Nanobody variants against the CRISPR protein Cmr5

A serine on one helix of the target, with the nanobody's CDR3 gathered around it, marked this binding site. The target was the CRISPR type III-B/RAMP module-associated protein Cmr5 from Pseudomonadota. All structures and effects on binding came from a structure prediction model and are plausible estimates rather than measurements.

Target sequence: MRTMDQQRAEYAWEHVRGRCAKDYANLAKSMPAMVMTNGLMPTLAFLEGKGDAHHRRLLSDVLGWLIQRQILESEPDFRDAMEQLRKMSAREYQRATEETLAILKWIRHFADAVKE

Starting nanobody: AVQLQASGGGFVQPGGSLRLSCAASGFVQFIYTTGWFRQAPGKEREFVSAIKRKSDRTYYADSVKGRFTISRDNSKNTVYLQMNSLRAEDTATYYCAAQILLFATVDAEEEYDYWGQGTQVTVSS

Here is the predicted structure of the unmutated complex.
């Protein structure tokens, strides 16, 4: 039986290994601090607002993990994802934030390892 | 990783039909979209059709609408492209591909993360 952290590593590897630019890796390094300082929703909004390929990719990778964990439902667009997060209880929102930080740990490390 | 195996190509007369299959294996739970692209000799690869895994929403290039139907069988992790009323201009190598990126644009080939080997479709008398 695989631990949850092993599942996070698997997801991060599969989403990073095939497509990792230096800009994605550099962005991923700064994301945990941004979540800790500004909170989850402002960080996701920042990624959406930048709009370029590596911000959009990282946004997709984070939201995709929350979908795998069934924290977010279905295949939301950005607006629906924010609506789901906005309507969560404080406990659910904290869980979403914790899972985001947990997946960013693996995304950051694997992106740094395979960037070119 | 995700592995994709495309099959079902062949020779057919104009007006005929073929069904292509794209079987997926590996981390299939990460797939959001399976798409078909085609490339004729001397031409750029072009989008044909795609299907979303959860919503069943389907997409078609204008050149194939009404003639091609994409569908899936999740129990077999397989996507099908039913091609009817085939024309000479449908002759190409057909590739299936998968997106694991949540917000990917379904007709942008550069946003597909995994690609199968091609299967040849030849439409001639």
């Amino acid at each position: 039986m695989r631990t949850m952290d092993q599942q996070r590593a698997e997801y991060a590897w599969e989403h990073v290994r095939g497509r990792c630019a230096k800009d994605y890796a550099n962005l991923a390094k700064s994301m945990p601090a941004m979540v800790m300082t500004n909170g989850l929703m402002p960080t996701l909004a920042f990624l959406e607002g930048k709009g370029d390929a590596h911000h959009r990719r990282l946004l997709s990778d984070v939201l995709g993990w929350l979908i795998q964990r069934q924290i977010l439902e279905s295949e939301p667009d950005f607006r629906d994802a924010m609506e789901q997060l906005r309507k969560m209880s404080a406990r659910e929102y904290q869980r979403a934030t914790e899972e985001t930080l947990a997946i960013l740990k693996w995304i950051r490390h694997f992106a740094d390892a395979v960037k070119e | 990783a995700v592995q994709l195996q495309a099959s079902g190509g062949g020779f057919v007369q104009p007006g005929g039909s073929l069904r292509l299959s794209c079987a997926a294996s590996g981390f299939v739970q990460f797939i959001y979209t399976t798409g078909w692209f085609r490339q004729a000799p001397g031409k750029e690869r072009e989008f044909v059709s795609a299907i979303k895994r959860k919503s069943d929403r389907t997409y078609y290039a204008d050149s194939v609408k009404g003639r091609f139907t994409i569908s899936r069988d999740n129990s077999k992790n397989t996507v099908y492209l039913q091609m009817n009323s085939l024309r000479a201009e449908d002759t190409a190598t057909y590739y299936c591909a998968a997106q694991i990126l949540l917000f990917a644009t379904v007709d942008a080939e550069e946003e597909y993360d995994y690609w199968g080997q091609g299967t040849q479709v030849t439409v001639s008398s």

Residues were numbered sequentially along each chain, not by an antibody scheme. At the start, binder L101, L102 and F103 surrounded that serine, target S60. CDR1 lay against the target helix bearing E10, Y11, E14 and H15, and CDR2 reached target E75 in a loop. Each variant was built on, and compared with, the best design so far, called the incumbent.

F103E + E111Y was predicted to be severely damaging. Binder F103 had rested against target L59, S60, L63, D77 and F78, and binder E111 had formed a salt bridge with target R56. The variant could not be placed reliably on the target. A carboxylate probably suited the leucine-lined surface poorly, and tyrosine could not keep the salt bridge, but the two effects were not separated.

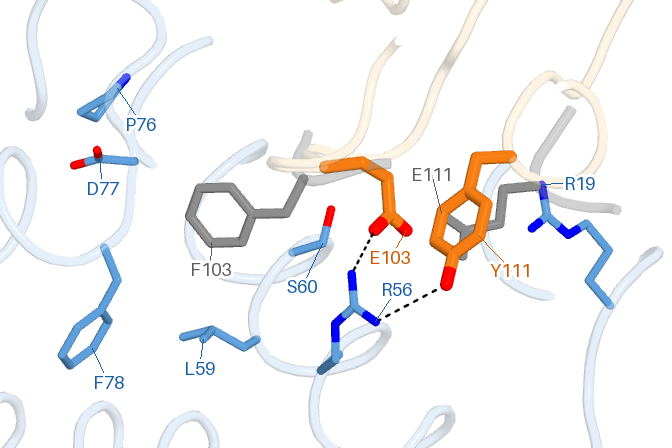
F103E + E111Y is shown near target R56, L59, S60 and F78, with old side chains in gray, new ones in orange and target residues in blue. These views use one predicted model apiece and draw its polar contacts as dashes; only those that persist from model to model count as bonds in the text.

L101N gave stronger predicted binding and became the incumbent. The leucine had leaned on target R57 and S60, whereas the asparagine formed a hydrogen bond with S60. Neighbouring binder L102 lost its packing against that serine. A small polar side chain seemed to match this polar stretch of helix better than a hydrocarbon did.

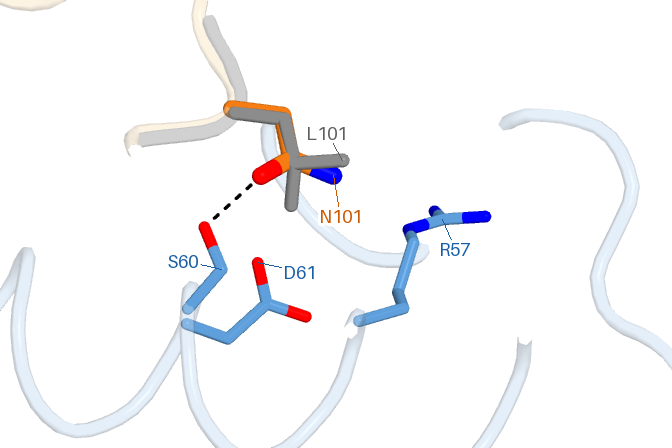
L101N is shown beside target R57, S60 and D61.

With K52N + F103S, predicted binding was far weaker. Binder position 52 only grazed target E75 as either lysine or asparagine. The incumbent's F103 ring had covered target R56, L59, S60, L63 and D77, while the serine offered just a backbone hydrogen bond to S60. Loss of that broad packing was the likelier cause, although K52N was not tested alone.

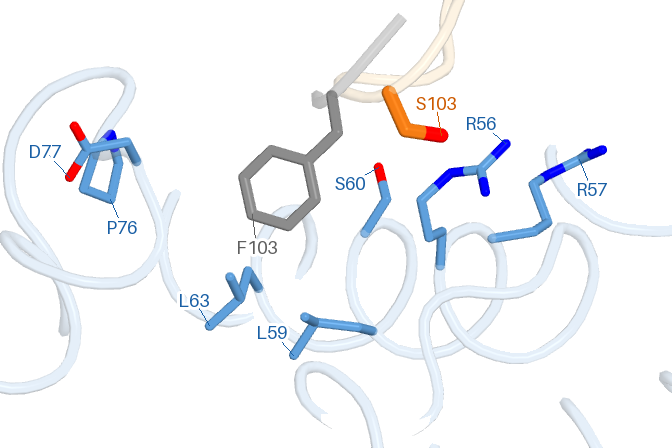
F103S is shown with target R56, L59, S60, L63 and D77.

F103T was expected to reduce affinity sharply. Threonine touched target S60 and made a backbone hydrogen bond to it, but did not reach L59, L63 or the ring's other partners. A new hydrogen bond from binder Y32 to the backbone of target G64 did not compensate. This single mutation suggested that a small side chain could not fill the space at position 103.

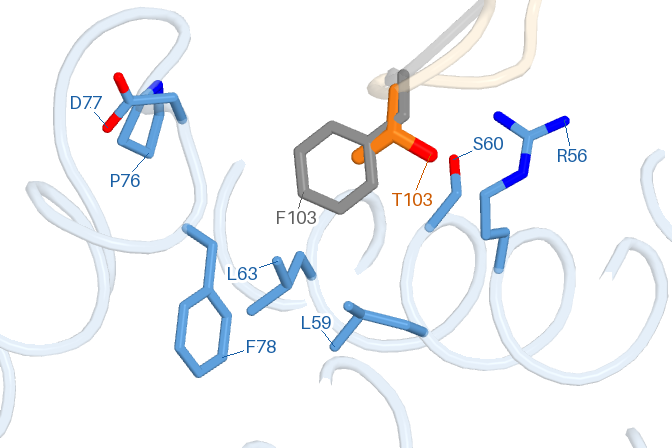
F103T is shown facing target L59, S60, L63 and F78.

R53K + F103S was a much poorer predicted binder. Binder position 53 stayed at the margin of target E75, and S103 held no consistent contact with the target. The bond from binder Y32 to the target G64 backbone appeared again, but the missing aromatic ring probably dominated.

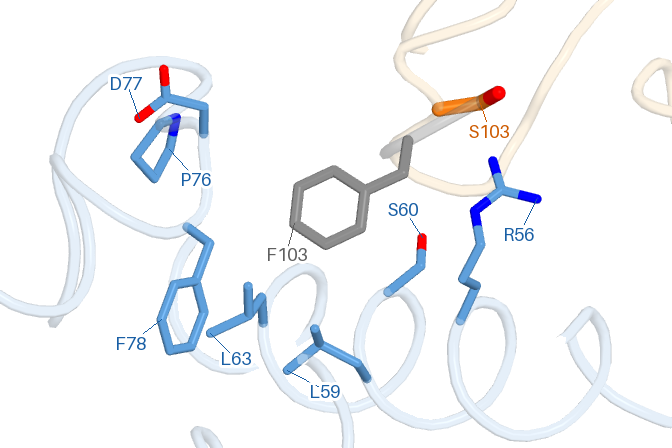
F103S is shown among target L59, S60, L63, P76 and F78.

R53K alone was predicted to be tolerated, with essentially no change, and was not carried forward. Arginine and lysine share a positive charge, and each made only glancing contact with target E75. This result pointed to F103S as the source of the damage in the preceding pair.

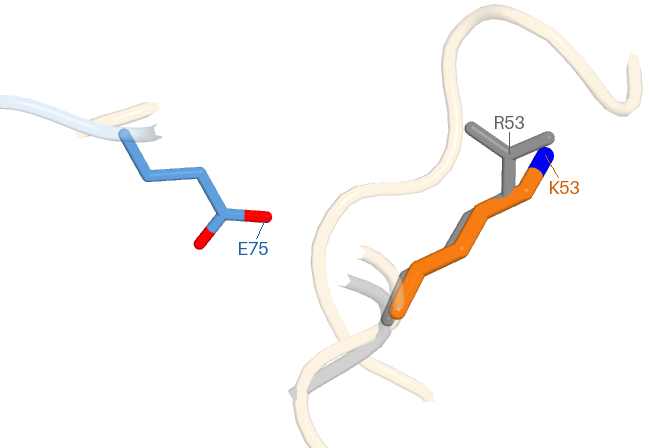
R53K is shown next to target E75.

Predicted binding was weaker for K52Q + L102I. Binder I102 kept the backbone hydrogen bond to target S60 and the contacts with L63 and I67, but traded packing against E75 for packing against S60. Binder Q52 found no stable partner, and binder K54 lost its backbone hydrogen bond to E75. A looser hold on that glutamate may explain the result, whether it arose from the lost charge or from isoleucine's different branching.

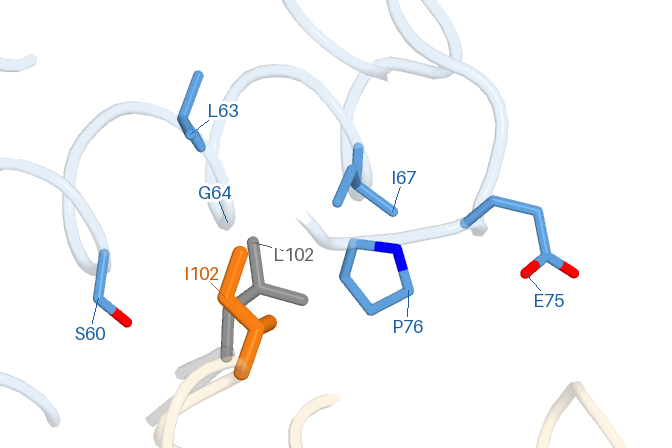
L102I is shown with target S60, L63, I67 and E75.

Y32F + F103Y was predicted to be advantageous, and both mutations joined L101N in the incumbent. Binder Y32 had lain against target E75, and without the hydroxyl the ring also reached G64 and I67, a nonpolar patch of helix. Y103 preserved the phenylalanine's packing and added hydrogen bonds to the backbone of target P76 and F78, along with backbone hydrogen bonds to R56 and S60. CDR2 also engaged target E75 more fully, through packing by binder K52 and backbone hydrogen bonds from R53 and S55. Either mutation, or both, could have supplied the gain.

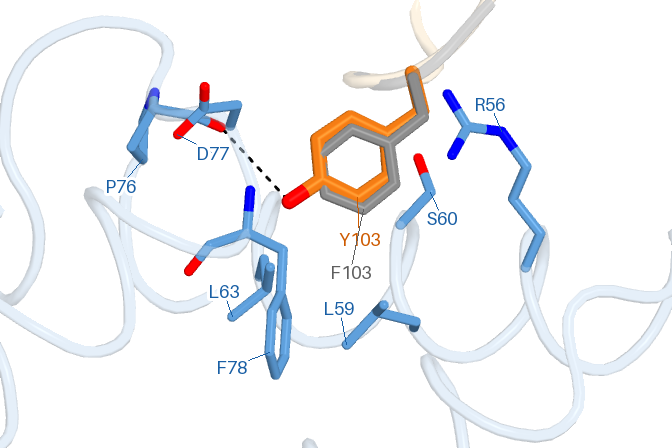
F103Y is shown with target R56, L59, S60, L63, P76 and F78.

Q29L was predicted to be highly damaging. The binder glutamine in CDR1 had sat against target Q68, and with leucine there was no dependable model of the complex. A polar amide may suit that neighbour better, or may help to shape CDR1, but the modest original contact did not explain so large an effect.

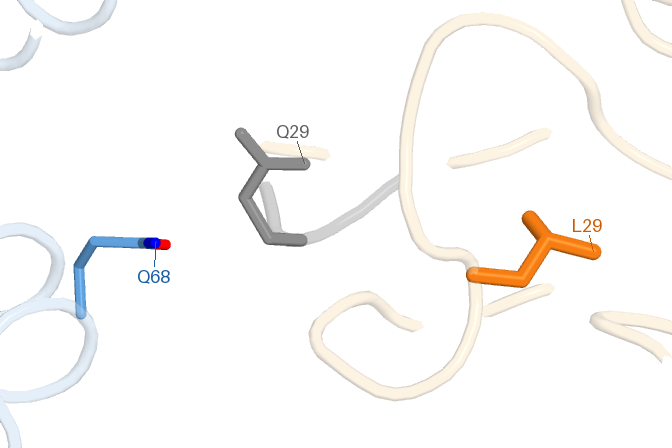
Q29L is shown near target Q68, with the variant laid onto the earlier design's pose.

Y103W + Y114R was expected to reduce affinity. Tryptophan still covered the surface around target L59 and L63 and bonded to the P76 backbone, but lacked tyrosine's hydrogen bonds to R56, S60 and F78. Binder R114 replaced a hydrogen bond to target E14 with a salt bridge, while bringing its positive charge close to target R17. Backbone hydrogen bonds from binder A1 to target E14 and from binder L102 to target S60 also disappeared. The bulkier ring and the charge repulsion were both plausible causes.

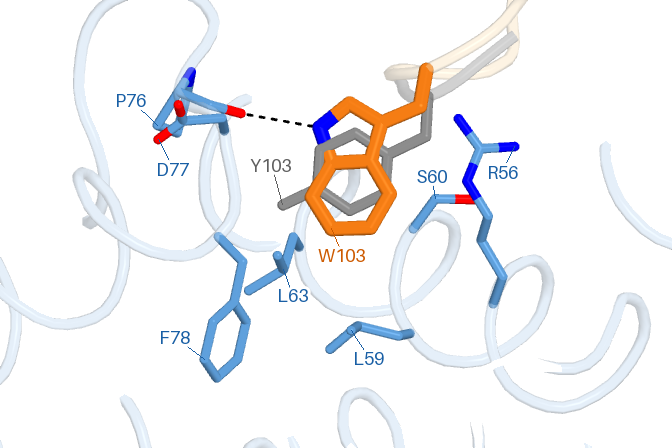
Y103W is shown against target L59, S60, L63, P76 and F78.

N101D + Y103F was a better predicted binder and became the incumbent, with F32 retained. In the previous incumbent, binder N101 had touched and hydrogen-bonded to target R57, whereas D101 bonded to S60. The restored F103 kept the ring packing and the backbone hydrogen bond to S60, but gave up the bonds to target R56, P76 and F78. Binder F32 also lost contact with target E75. The tyrosine hydroxyl therefore appeared dispensable in this setting. A negative charge near target R56 and R57 may have helped, although the aspartate's contribution was not isolated.

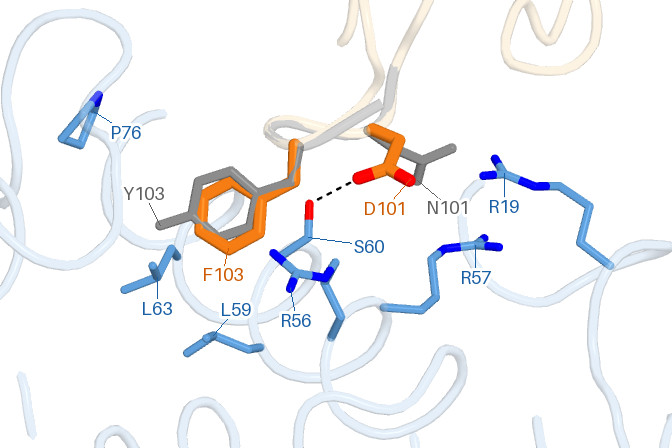
N101D + Y103F is shown with target R56, R57, L59, S60 and L63.

F103R made predicted binding much weaker. The arginine reached target E48 to form a salt bridge and stayed in contact with S60, but it abandoned L59 and L63 and approached the like-charged target R56. A long side chain and an added ion pair were apparently no substitute for a flat, nonpolar ring.

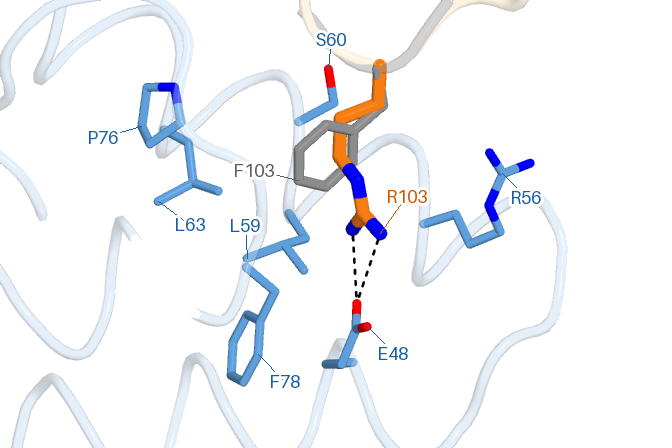
F103R is shown with target E48, R56, L59, S60 and L63.

K52G was predicted to be damaging. Binder K52 had lain along target E75, which glycine scarcely reached, and binder S55 lost a hydrogen bond to the same residue. Binder F32 and S55 gained packing against E75, and the binder's own R57 bonded to its backbone, without making up the difference. The lysine probably offered both contact and a favorable charge, and glycine may also have loosened CDR2.

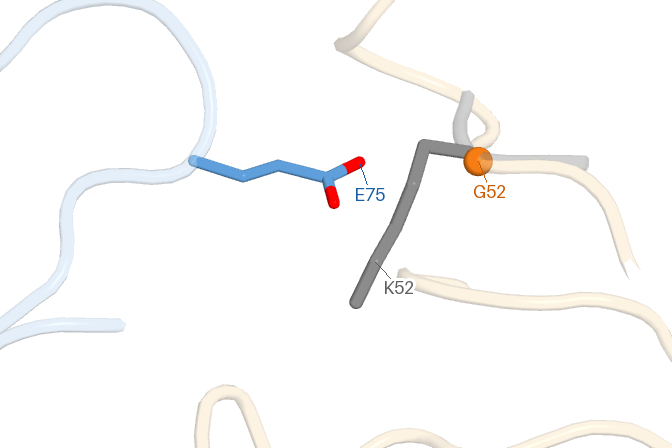
K52G is shown beside target E75.

S55R + I100Y was expected to reduce affinity greatly. Binder S55 had held target E75 through backbone and side-chain hydrogen bonds, while arginine made no lasting contact, although binder R53 gained a salt bridge with E75. Binder Y100 still lay against target E14 and H15 but lost isoleucine's backbone hydrogen bond to H15. In CDR1, F30 parted from target E10, and F32 moved from target G64 and I67 to E75. The larger side chains may have displaced the loops, but the share of each was unresolved.

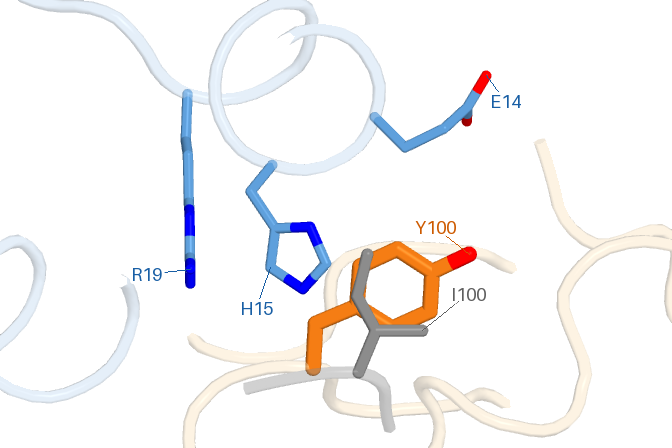
I100Y is shown with target E14, H15 and R19.

F32M + K52S was a far poorer predicted binder. Methionine contacted target E75 instead of G64 and I67, where the ring had rested. Binder S52 formed a hydrogen bond with E75 and binder R57 bonded to its backbone, but binder S55 lost its bonds to that residue. Vacating the nonpolar patch and rearranging CDR2 could each have contributed.

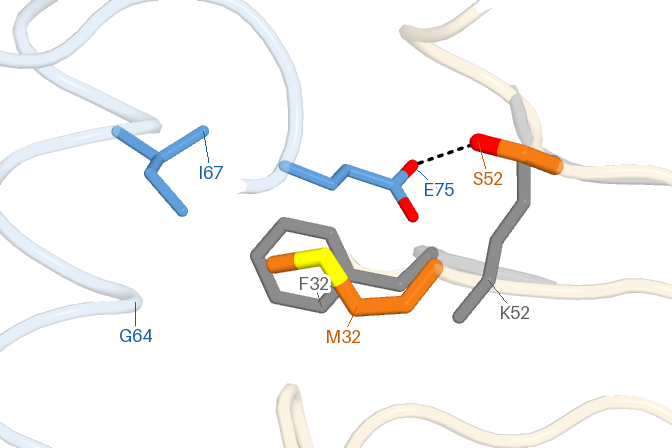
F32M + K52S is shown with target G64, I67 and E75.

The best design overall was the incumbent produced by N101D + Y103F. It differed from the start only by Y32F + L101D, since position 103 had returned to phenylalanine. Its predicted binding was far stronger than that of the starting nanobody, and its interface was modelled with confidence.

Final nanobody: AVQLQASGGGFVQPGGSLRLSCAASGFVQFIFTTGWFRQAPGKEREFVSAIKRKSDRTYYADSVKGRFTISRDNSKNTVYLQMNSLRAEDTATYYCAAQIDLFATVDAEEEYDYWGQGTQVTVSS

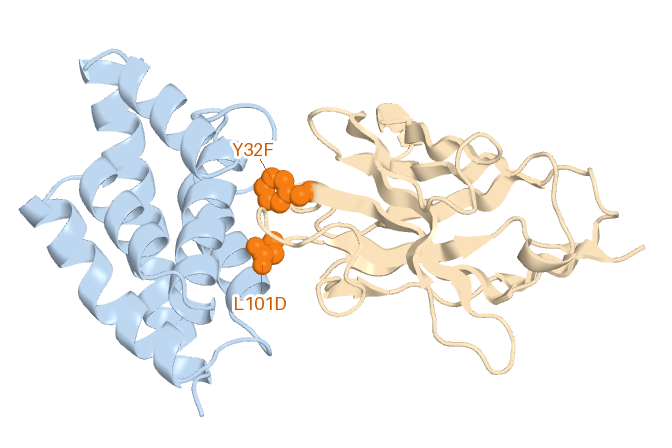
The whole final complex is shown with the target in pale blue, the binder in pale orange and the side chains changed by Y32F + L101D as orange spheres.

Taken together, the predictions favored an aromatic ring at binder position 103, lying over target L59, S60 and L63. Phenylalanine and tyrosine both appeared in improved designs, tryptophan appeared in a poorer one, and every variant with a small or charged residue there fared far worse. Beside the ring, they favored asparagine or aspartate at 101, able to hydrogen-bond to the helix carrying target R57 and S60. The best design also kept binder L102 against target L63 and I67, and binder I100 against target E14 and H15.

Outside CDR3, the predictions favored glutamine at 29 beside target Q68, phenylalanine at 32 over target G64 and I67, and a CDR2 that held target E75 with lysine at 52, serine at 55 and backbone hydrogen bonds. Position 53 accepted arginine or lysine. Binder F27 and F30 covered the helix around target E14 but were never varied. The clearest changes to avoid were loss of the ring at 103, leucine at 29 and glycine at 52. On the weaker evidence of paired mutations, the predictions also disfavored bulkier residues at 55 and 100, methionine at 32, isoleucine at 102 and a positive charge at 114, close to target R17.